# Reading a Nanobody Interface on a DUF4252 Domain Protein

The target is a DUF4252 domain-containing protein from Prevotellaceae, a family of bacteria; the sequence shown may be one domain of it.

Target sequence: MSFFNKPMLMKKILWMLLLLVNFQWVSAQEAQALINEFKTQKSAEYMNVSHAMMGIAALKVKNDNVKALLKQIKTMKILELSECDKNVRKKFIEKAQKLTVKGYEECTRVRDGDDNTLILMKGNDKVINELLVLSNDKNDCTCVLVIGQIDMNSLQGVIDMVKANAD

The binder is a nanobody, a single antibody domain that reaches its target mainly through three loops, CDR1, CDR2 and CDR3. Residues are numbered sequentially along each chain, not by an antibody scheme.

Starting nanobody: QVQLVESGGGLVQPGGSLRLSCAASGFPVNPDYVNWYRQVPGQGLEWVTSIFIGGRTRYADSVKGRFTVSRDNPKSTVSLQMNSLKPEDTGVYYCMAFVVGRGAPSHWGQGTQVTVSS

Computed backbone of the complex, before any changes:
């Protein structure tokens, strides 16, 4: 029946591929969209460590435990807002906290005071796909977003490595 | 600095139950994201369960349905109820938590021994 209609079969395949792409875009978009919104702010600094750069970094690392952690990271996005206007930094923090209504789980919570670290993650019982670490104090505001396939046994090592980069 | 203390380990027969607790020493602080890990003899650390600030839980497949993690915020503790214990559950159980502080440092306890033996 459908095999005689080659153009219709190609449309169904393309439509399914578009649905898969769109679904992935929705599930991965919110934290990246936040980074993308703020990376163009005056005095913002942004670095994207691509999958290829993660691979190069892994080759240079001597410690086998660190090398294994780097293999689980697809990309790392570093947003430095420390030199931005105070209102820009405050707005970024507020929007980052609202990610909890978009399927991100809080590992820490921003509390009243000068210094805070917000750690959010998104994933399932087997892997963490997104890890966001936001370090904020009176002088500094740094956000690191890790995208990858971080297993639960490696999660703490990845968090520790990311916190070192957020400082 | 906050120190975590695990308690409630011991020796039980297969099919028995134990309840582990994890609390911060010195200060009545509620830990944020909490994980339980176990060190099985001859193996590395294995993730067992997590509990988030909001109370959502996650479990490794090997313990799902038998173990229950929960919070007691008034007591600033996290508990791990372990039912239907098997010899394969034998190991040293550690809690790891993020606690209020600069840099959100991770904290580990010294561990509590669980032995399931016939």
């Amino acid at each position: 029946m459908s095999f005689f209609n080659k153009p219709m079969l190609m449309k169904k395949i393309l439509w399914m591929l578009l649905l898969l792409v769109n679904f992935q875009w929705v599930s991965a978009q919110e934290a990246q969209a936040l980074i993308n919104e703020f990376k163009t702010q005056k005095s913002a600094e942004y670095m994207n460590v691509s999958h290829a750069m993660m691979g190069i970094a892994a080759l240079k690392v001597k410690n086998d435990n660190v090398k294994a952690l780097l293999k689980q990271i697809k990309t790392m996005k570093i947003l430095e807002l420390s030199e931005c206007d105070k209102n820009v930094r405050k707005k970024f923090i507020e929007k980052a906290q609202k990610l909890t209504v978009k399927g991100y789980e809080e590992c820490t919570r921003v509390r009243d005071g000068d210094d805070n670290t917000l750690i959010l993650m998104k994933g399932n019982d087997k892997v963490i796909n997104e890890l966001l670490v936001l370090s904020n104090d009176k002088n500094d505001c740094t956000c690191v977003l890790v995208i990858g396939q971080i297993d639960m046994n490696s999660l703490q090592g990845v968090i520790d490595m990311v916190k070192a980069n957020a400082d | 600095q906050v120190q975590l203390v695990e308690s409630g380990g011991g020796l039980v027969q297969p099919g028995g139950s134990l309840r582990l607790s994890c609390a911060a020493s010195g200060f009545p602080v509620n830990p944020d994201y909490v994980n339980w890990y176990r060190q099985v003899p001859g193996q590395g650390l294995e993730w067992v369960t997590s509990i988030f600030i909001g109370g959502r839980t996650r479990y490794a497949d090997s313990v799902k349905g038998r173990f229950t993690v929960s919070r007691d915020n008034p007591k600033s503790t996290v508990s791990l109820q372990m039912n239907s214990l098997k010899p394969e559950d034998t190991g040293v159980y550690y809690c790891m938590a993020f606690v209020v502080g600069r840099g959100a440092p991770s904290h580990w306890g010294q561990g509590t021994q669980v032995t399931v033996s016939s």

The site on the target is mixed. Its greasy part includes Cys107, Ile119, Met121, Leu155 and Ile159. Around this lie acidic residues (Glu105, Glu106, Asp125, Asp160) and basic ones (Arg109, Arg111, Lys126, Lys163). In the starting model, the binder's Tyr33 and Phe98 cover greasy surface, while Arg56, Arg58 and Lys64 face acidic residues.

The structures are all models, and the binding effects are predictions from scoring those modelled interfaces; nothing here was measured. Each round compares a variant with the incumbent, the best design so far.

## Arg58Asn + Pro105Asp

How should the variant carrying Arg58Asn in CDR2 and Pro105Asp in CDR3 be rated for affinity: positive, negative or null?

Negative, most likely, and by a large margin; the starting design stays the incumbent. Arg58 lies over the target's Asn124 and Asp125, and its side chain hydrogen-bonds to the backbone of Gly123 and Asn124. Pro105 has only a marginal contact with Lys163. With both mutations, the model finds no binding arrangement it can trust. Asparagine's shorter side chain probably covers less of the 124–125 surface, though the pairing leaves each mutation's share unknown.

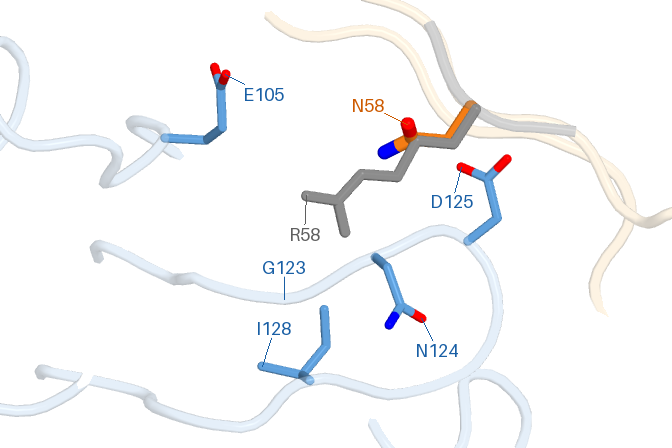
Arg58Asn laid onto the earlier design's pose, near the target's Glu105, Gly123, Asn124 and Asp125; old side chain gray, new one orange, target residues blue. These views use one predicted model apiece and draw its polar contacts as dashes; the text goes by what most predictions agree on, which may be fewer bonds.

## Tyr33Lys + Tyr59His

Where does the variant with Tyr33Lys in CDR1 and Tyr59His in CDR2 rank against the incumbent in binding the target?

Far below it, by prediction, so the incumbent is unchanged. Tyr33 packs against the target's Cys107, Met121 and Leu155, and its backbone bonds with that of Cys107. Tyr59 just grazes Asp125. The double variant yields no dependable pose. A likely reason is that lysine brings a positive charge to a greasy patch that offers it no partner; the part played by His59 can't be separated.

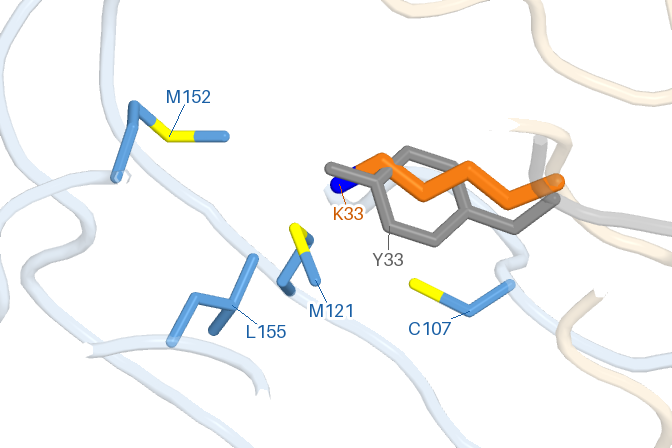
Tyr33Lys laid onto the earlier design's pose, with the target's Cys107, Met121, Met152 and Leu155.

## Pro31Asp + Ala104Val

Do Pro31Asp in CDR1 and Ala104Val in CDR3 make this binder stickier to the target?

Yes, stickier, according to the prediction, and both mutations carry forward in a new incumbent. Position 31 has no lasting target contact before or after. Residue 104 keeps its backbone hydrogen bond to Lys163 but no longer packs on Thr117. The whole pose shifts: Tyr37 now packs on Asn153, Leu45 makes a backbone bond to it, and Met96 reaches Leu155. In exchange, Asp32 loses Thr108 and its salt bridge with Arg111, and the backbone pairing of Tyr33 with Cys107 goes. These gains and losses don't clearly explain the improvement, nor do they show which mutation matters more.

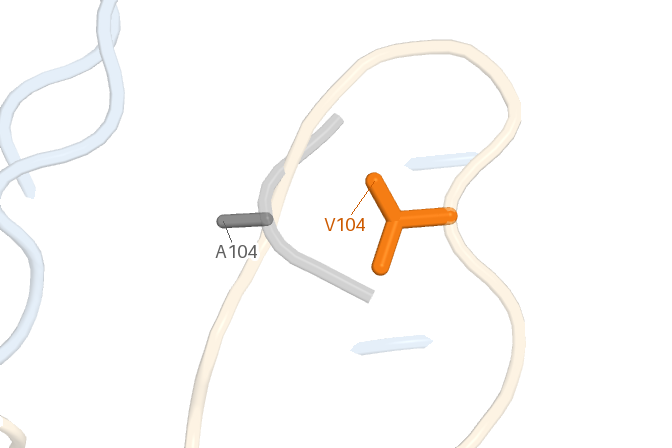
Ala104Val, with the old binder laid onto the new pose; no target residue is close enough to be drawn.

## Tyr33Trp + Ser106Ala

What verdict fits Tyr33Trp in CDR1 together with Ser106Ala in CDR3?

Unfavourable; binding is predicted to go down sharply, and the incumbent stands. Tyr33 still packs on the target's Cys107, Met121 and Leu155, whereas Ser106 has no steady partner in this pose. The variant loses any convincing pose. Tryptophan is aromatic like tyrosine but larger, and alanine removes serine's hydroxyl. Neither fact accounts for so large a fall, and the contacts don't explain it.

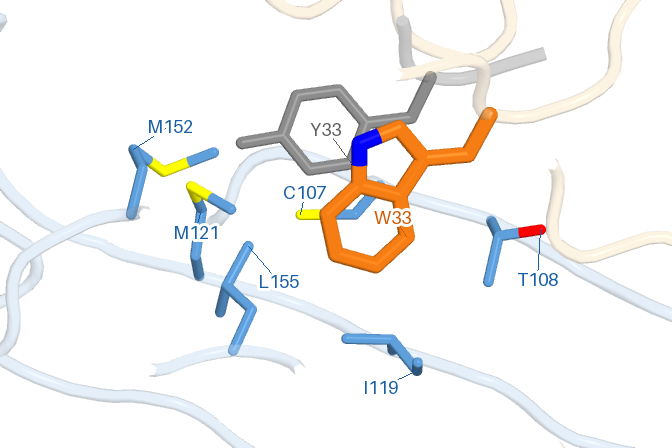
Tyr33Trp near the target's Cys107, Thr108, Ile119, Met121, Met152 and Leu155.

## Ile53Ala + Arg102Lys

Is the variant with Ile53Ala in CDR2 and Arg102Lys in CDR3 a poorer binder than the incumbent?

Yes, a much poorer binder in the prediction, and the incumbent is kept. Ile53 packs on the target's Glu106, Cys107 and Thr108, while Arg102 forms a salt bridge with Asp115. Once both are changed, no reliable interface is modelled. Alanine offers less greasy surface than isoleucine, which may contribute, but lysine keeps the positive charge at 102. The size of the drop remains largely unexplained.

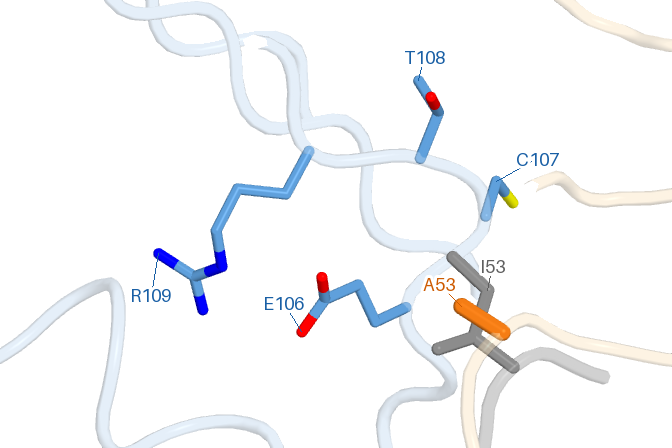
Ile53Ala near the target's Glu106, Cys107, Thr108 and Arg109.

## Asp32Ala + Phe98Ile

Pick the right word for the binding of the variant with Asp32Ala in CDR1 and Phe98Ile in CDR3: stronger or weaker?

Stronger, by prediction; both mutations join the incumbent. Residue 32 has no steady contact either way. Phe98 covers Cys107, Ile119, Leu155, Val158 and Ile159, while Ile98 keeps only Ile159. Tyr37 and Leu45 also let go of Asn153, and Val100 loses Val162. On the other side, Asp31, already in the incumbent, gains a salt bridge with the target's Arg109, and Pro105 packs on Ile159. The new pairing of opposite charges may help outweigh the lost packing, but the two mutations arrive together and can't be credited singly.

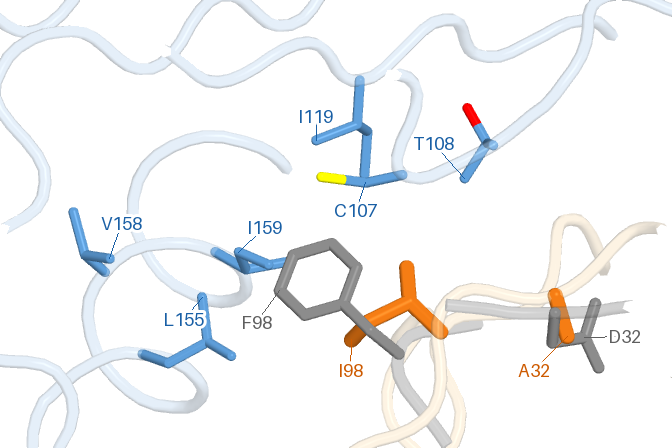
Asp32Ala and Phe98Ile, with the target's Cys107, Thr108, Ile119, Leu155, Val158 and Ile159.

## Gly54Ser + Arg56Lys

How would you rate Gly54Ser plus Arg56Lys, both in CDR2, for affinity?

Positive, most likely, and the pair is carried into a new incumbent. Gly54 touches nothing steadily; Ser54 hydrogen-bonds to the target's Glu105. Arg56 packs on that same glutamate and forms a salt bridge with it, whereas Lys56 keeps only the packing. Asp31 also comes to pack on Arg109. Serine supplies a small polar side chain where glycine has none, which plausibly suits acidic Glu105, although the separate effect of Lys56 is unknown.

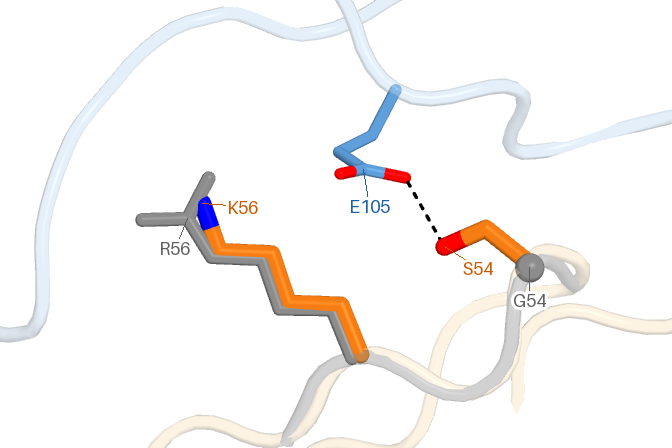
Gly54Ser and Arg56Lys beside the target's Glu105.

## Tyr33Phe + Phe52Tyr

How does the variant with Tyr33Phe in CDR1 and Phe52Tyr in CDR2 rank against the incumbent?

Below it, by a plain predicted margin, so the incumbent holds. Residue 33 still packs on the target's Cys107, Met121 and Leu155, and residue 52 still packs on Glu105 and Met121. The differences lie elsewhere: Asp31 stops packing on Arg109, and Trp47 and Arg58 stop packing on Asp125, while Val104 gains Lys163. One mutation removes a hydroxyl and the other adds one, so a change in polarity may be responsible, but the direct contacts don't show how.

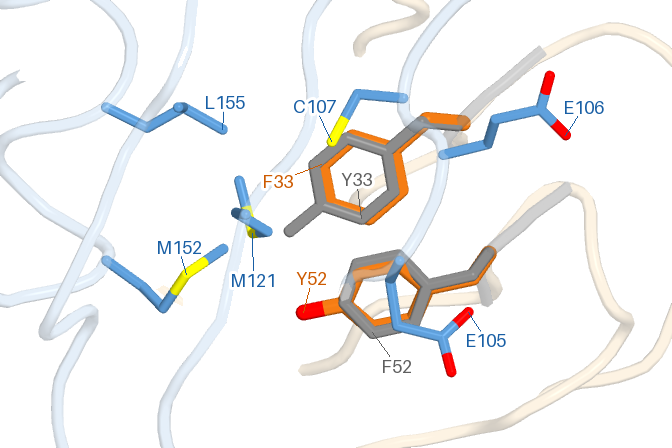
Tyr33Phe and Phe52Tyr near the target's Glu105, Glu106, Cys107, Met121, Met152 and Leu155.

## Tyr33Arg + Ser54Gln

Do Tyr33Arg in CDR1 and Ser54Gln in CDR2 make the binder stickier?

No, far less sticky in the prediction; the incumbent remains. Arg33 packs only on the target's Cys107, with a backbone-to-backbone bond there, and gives up Tyr33's packing on Met121 and Leu155. Gln54 loses Ser54's hydrogen bond to Glu105 and has just a faint contact with Arg109. Asp31 also loses its salt bridges with Arg109 and Arg111, keeping a backbone pairing with Arg109. A positive charge is probably a poor match for the greasy surface beneath position 33, though Gln54 may share the blame.

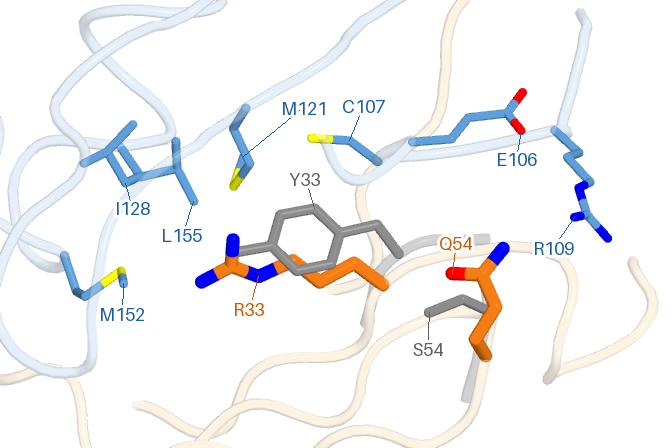
Tyr33Arg and Ser54Gln, with the target's Glu106, Cys107, Arg109, Met121, Met152 and Leu155 among the residues drawn.

## Phe52Asp + Ser106Asn

What verdict fits Phe52Asp in CDR2 with Ser106Asn in CDR3?

Unfavourable; predicted binding falls a long way, and the incumbent is retained. Phe52 packs on the target's Glu105 and Met121. Asp52 loses both, and its side chain instead hydrogen-bonds to the backbone of Glu106. Asn106 still packs on Gln156 but drops Ser106's hydrogen bond to Asp160. Arg58 gains a salt bridge with Glu105, yet Asp31 loses its own with Arg109. An acid in place of a greasy ring, close to acidic Glu105, is a likely source of trouble, with Asn106 as a possible contributor.

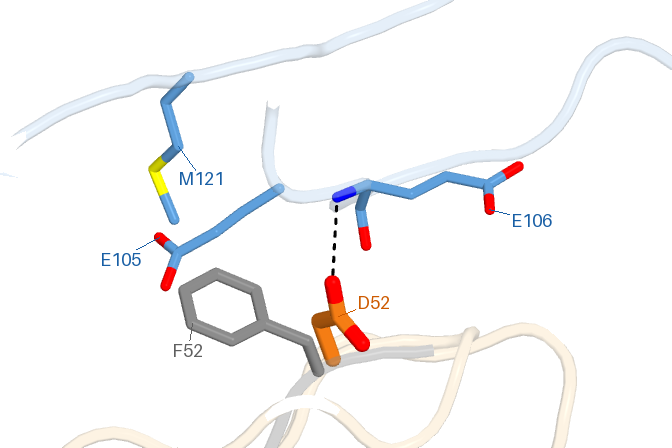
Phe52Asp near the target's Glu105, Glu106 and Met121.

## Phe52Glu + Val100Tyr

Is the variant with Phe52Glu in CDR2 and Val100Tyr in CDR3 a poorer binder than the incumbent?

Yes, far poorer by prediction, and the incumbent does not change. Phe52 packs on Glu105 and Met121, and Val100 packs on the target's Thr108 and Thr117. With the two replacements, the model commits to no credible pose. Glutamate swaps a greasy ring for negative charge near an acidic residue, a plausible handicap. Tyrosine is also much bulkier than valine, so the fall can't be assigned to one position.

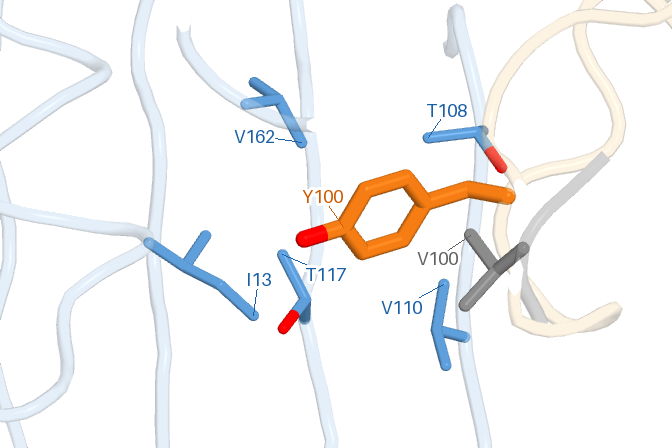
Val100Tyr near the target's Ile13, Thr108, Val110, Thr117 and Val162.

## Tyr33Trp + Arg58Leu

Stronger or weaker: which word suits the binding of the variant with Tyr33Trp in CDR1 and Arg58Leu in CDR2?

Neither; it is predicted to be about equal, and the incumbent stays. Trp33 packs on the target's Cys107, Thr108, Leu131 and Leu155, trading away Met121. Leu58 keeps the packing on Asn124 and Asp125 but loses Arg58's side-chain hydrogen bond to the backbone of Gly123. Tyr59 adds a backbone bond to Asp125, and Ile98 reaches Leu155, while Ser106 no longer packs on Gln156. Tryptophan's large aromatic surface probably keeps the greasy patch covered. Its presence in an earlier, much weaker variant therefore doesn't prove it unsuitable here.

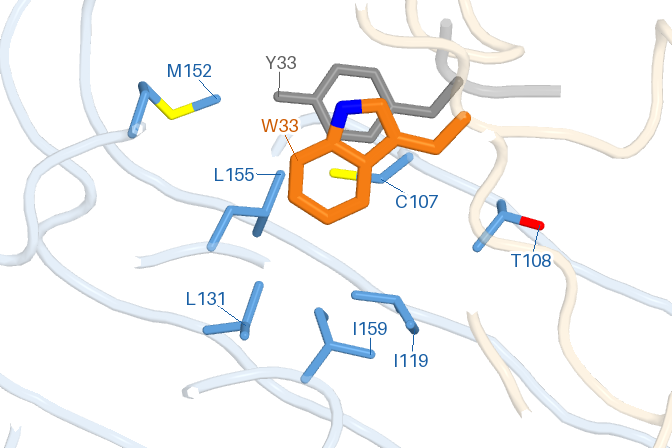
Tyr33Trp near the target's Cys107, Thr108, Ile119, Leu131, Met152, Leu155 and Ile159.

## Val34Met + Val100Ala

Would you rate Val34Met in CDR1 plus Val100Ala in CDR3 as positive, negative or null for affinity?

Null, most likely; the incumbent is kept. Residue 34 has no steady target contact before or after. Ala100 still packs on the target's Thr108 but gives up Thr117. Nearby, Gly101 gains a backbone hydrogen bond to Thr117, and Tyr33 regains a backbone pairing with Cys107. Lys56 loses its packing on Glu105, and Trp108 its hydrogen bond to Gln156. Alanine's smaller side chain explains the reduced packing, and the new backbone bonds may offset it.

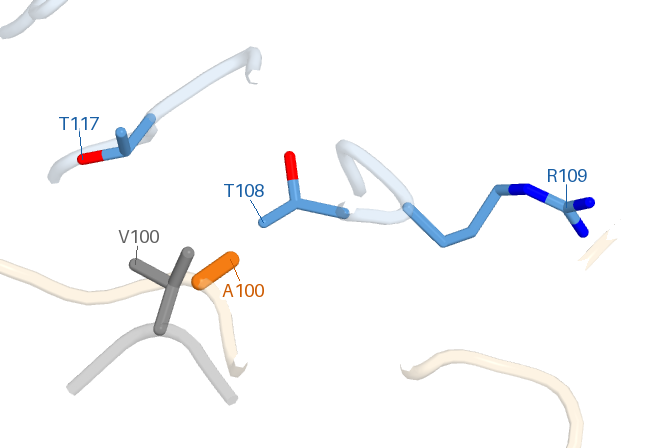
Val100Ala near the target's Thr108, Arg109 and Thr117.

## Ile53Ala + Val100Ala

How does the variant with Ile53Ala in CDR2 and Val100Ala in CDR3 rank against the incumbent?

Level with it, by prediction, so nothing is carried forward. Ile53 packs on the target's Glu106, Cys107, Thr108 and Arg109. Ala53 keeps Thr108 and Arg109 and adds backbone bonds to Cys107 and Arg109. Ala100 retains only slight contacts. Lys56 forms a salt bridge with Glu105, while Asp61 loses one with Lys126, and Pro105 and Ser106 lose packing. Two smaller side chains mean less greasy cover, perhaps balanced by the added polar contacts.

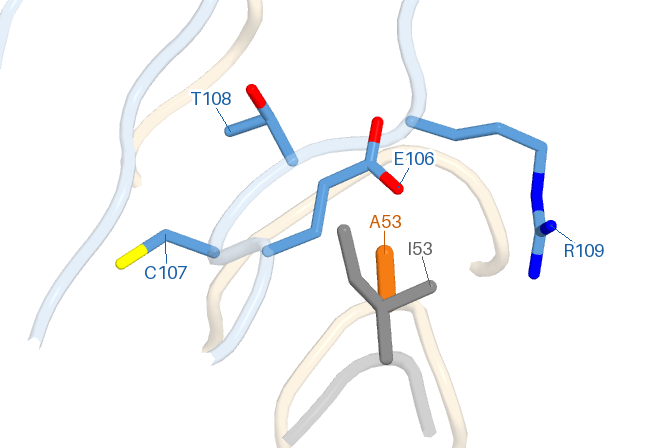
Ile53Ala near the target's Glu106, Cys107, Thr108 and Arg109.

## Tyr33Met + Ile53Ala

Do Tyr33Met in CDR1 and Ile53Ala in CDR2 make this binder stickier?

No, about equally sticky in the prediction, and the incumbent is unchanged. Met33 packs on the same target residues as Tyr33, namely Cys107, Met121 and Leu155, and adds a backbone pairing with Cys107. Ala53 keeps packing on Thr108 and makes a backbone bond to Arg109. Phe52 gains Cys107 and Met96 gains Gln156, but Asp31 loses its salt bridge with Arg109. Methionine is greasy and uncharged, which probably lets it stand in for tyrosine on this patch.

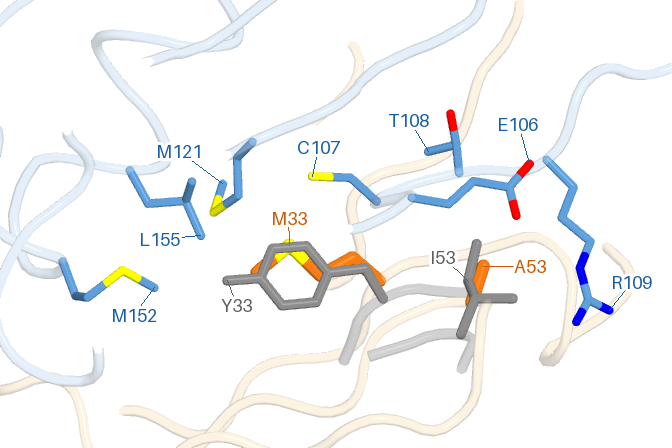
Tyr33Met and Ile53Ala near the target's Glu106, Cys107, Thr108, Arg109, Met121, Met152 and Leu155.

## The Best Design and What the Target Wants

The overall best is the incumbent that emerged from Gly54Ser + Arg56Lys. It also carries Pro31Asp, Ala104Val, Asp32Ala and Phe98Ile, and is predicted to bind far better than the starting design.

Final nanobody: QVQLVESGGGLVQPGGSLRLSCAASGFPVNDAYVNWYRQVPGQGLEWVTSIFISGKTRYADSVKGRFTVSRDNPKSTVSLQMNSLKPEDTGVYYCMAIVVGRGVPSHWGQGTQVTVSS

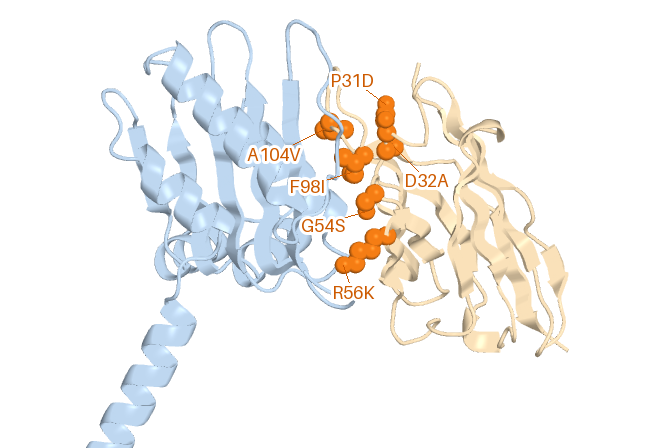
The whole final complex, target pale blue and binder pale orange, with the side chains that differ from the start as orange spheres.

At the centre, position 33 sits on Cys107, Met121 and Leu155. The predictions favor a large, uncharged side chain there: tyrosine is in the best design, and methionine and tryptophan can each hold level in company with another mutation. Lysine and arginine are best avoided. Beside it, position 52 favors phenylalanine against Met121 and Glu105; both variants with an acid there fare far worse, though each carries a second mutation.

Around the rim, charge and polarity matter. Asp31 suits Arg109 and Arg111, Ser54 suits Glu105, and Lys64 pairs with Asp125. At position 58, arginine or leucine can cover Asn124 and Asp125, so positive charge is not strictly required; asparagine appears only in a much weaker pair.

Positions 53 and 100 look more forgiving. Alanine at either can hold level in the latest incumbent, although Ile53Ala also appears in an earlier collapse, and bulky tyrosine at 100 remains suspect. In CDR3, Ile98, Val104, Pro105 and Ser106 fit the surface around Gln156, Ile159, Asp160 and Lys163, but their separate contributions are unresolved.

In short, the predictions favor greasy, uncharged cover at the centre, matched charges at the rim, and caution about any single mutation seen only in a pair.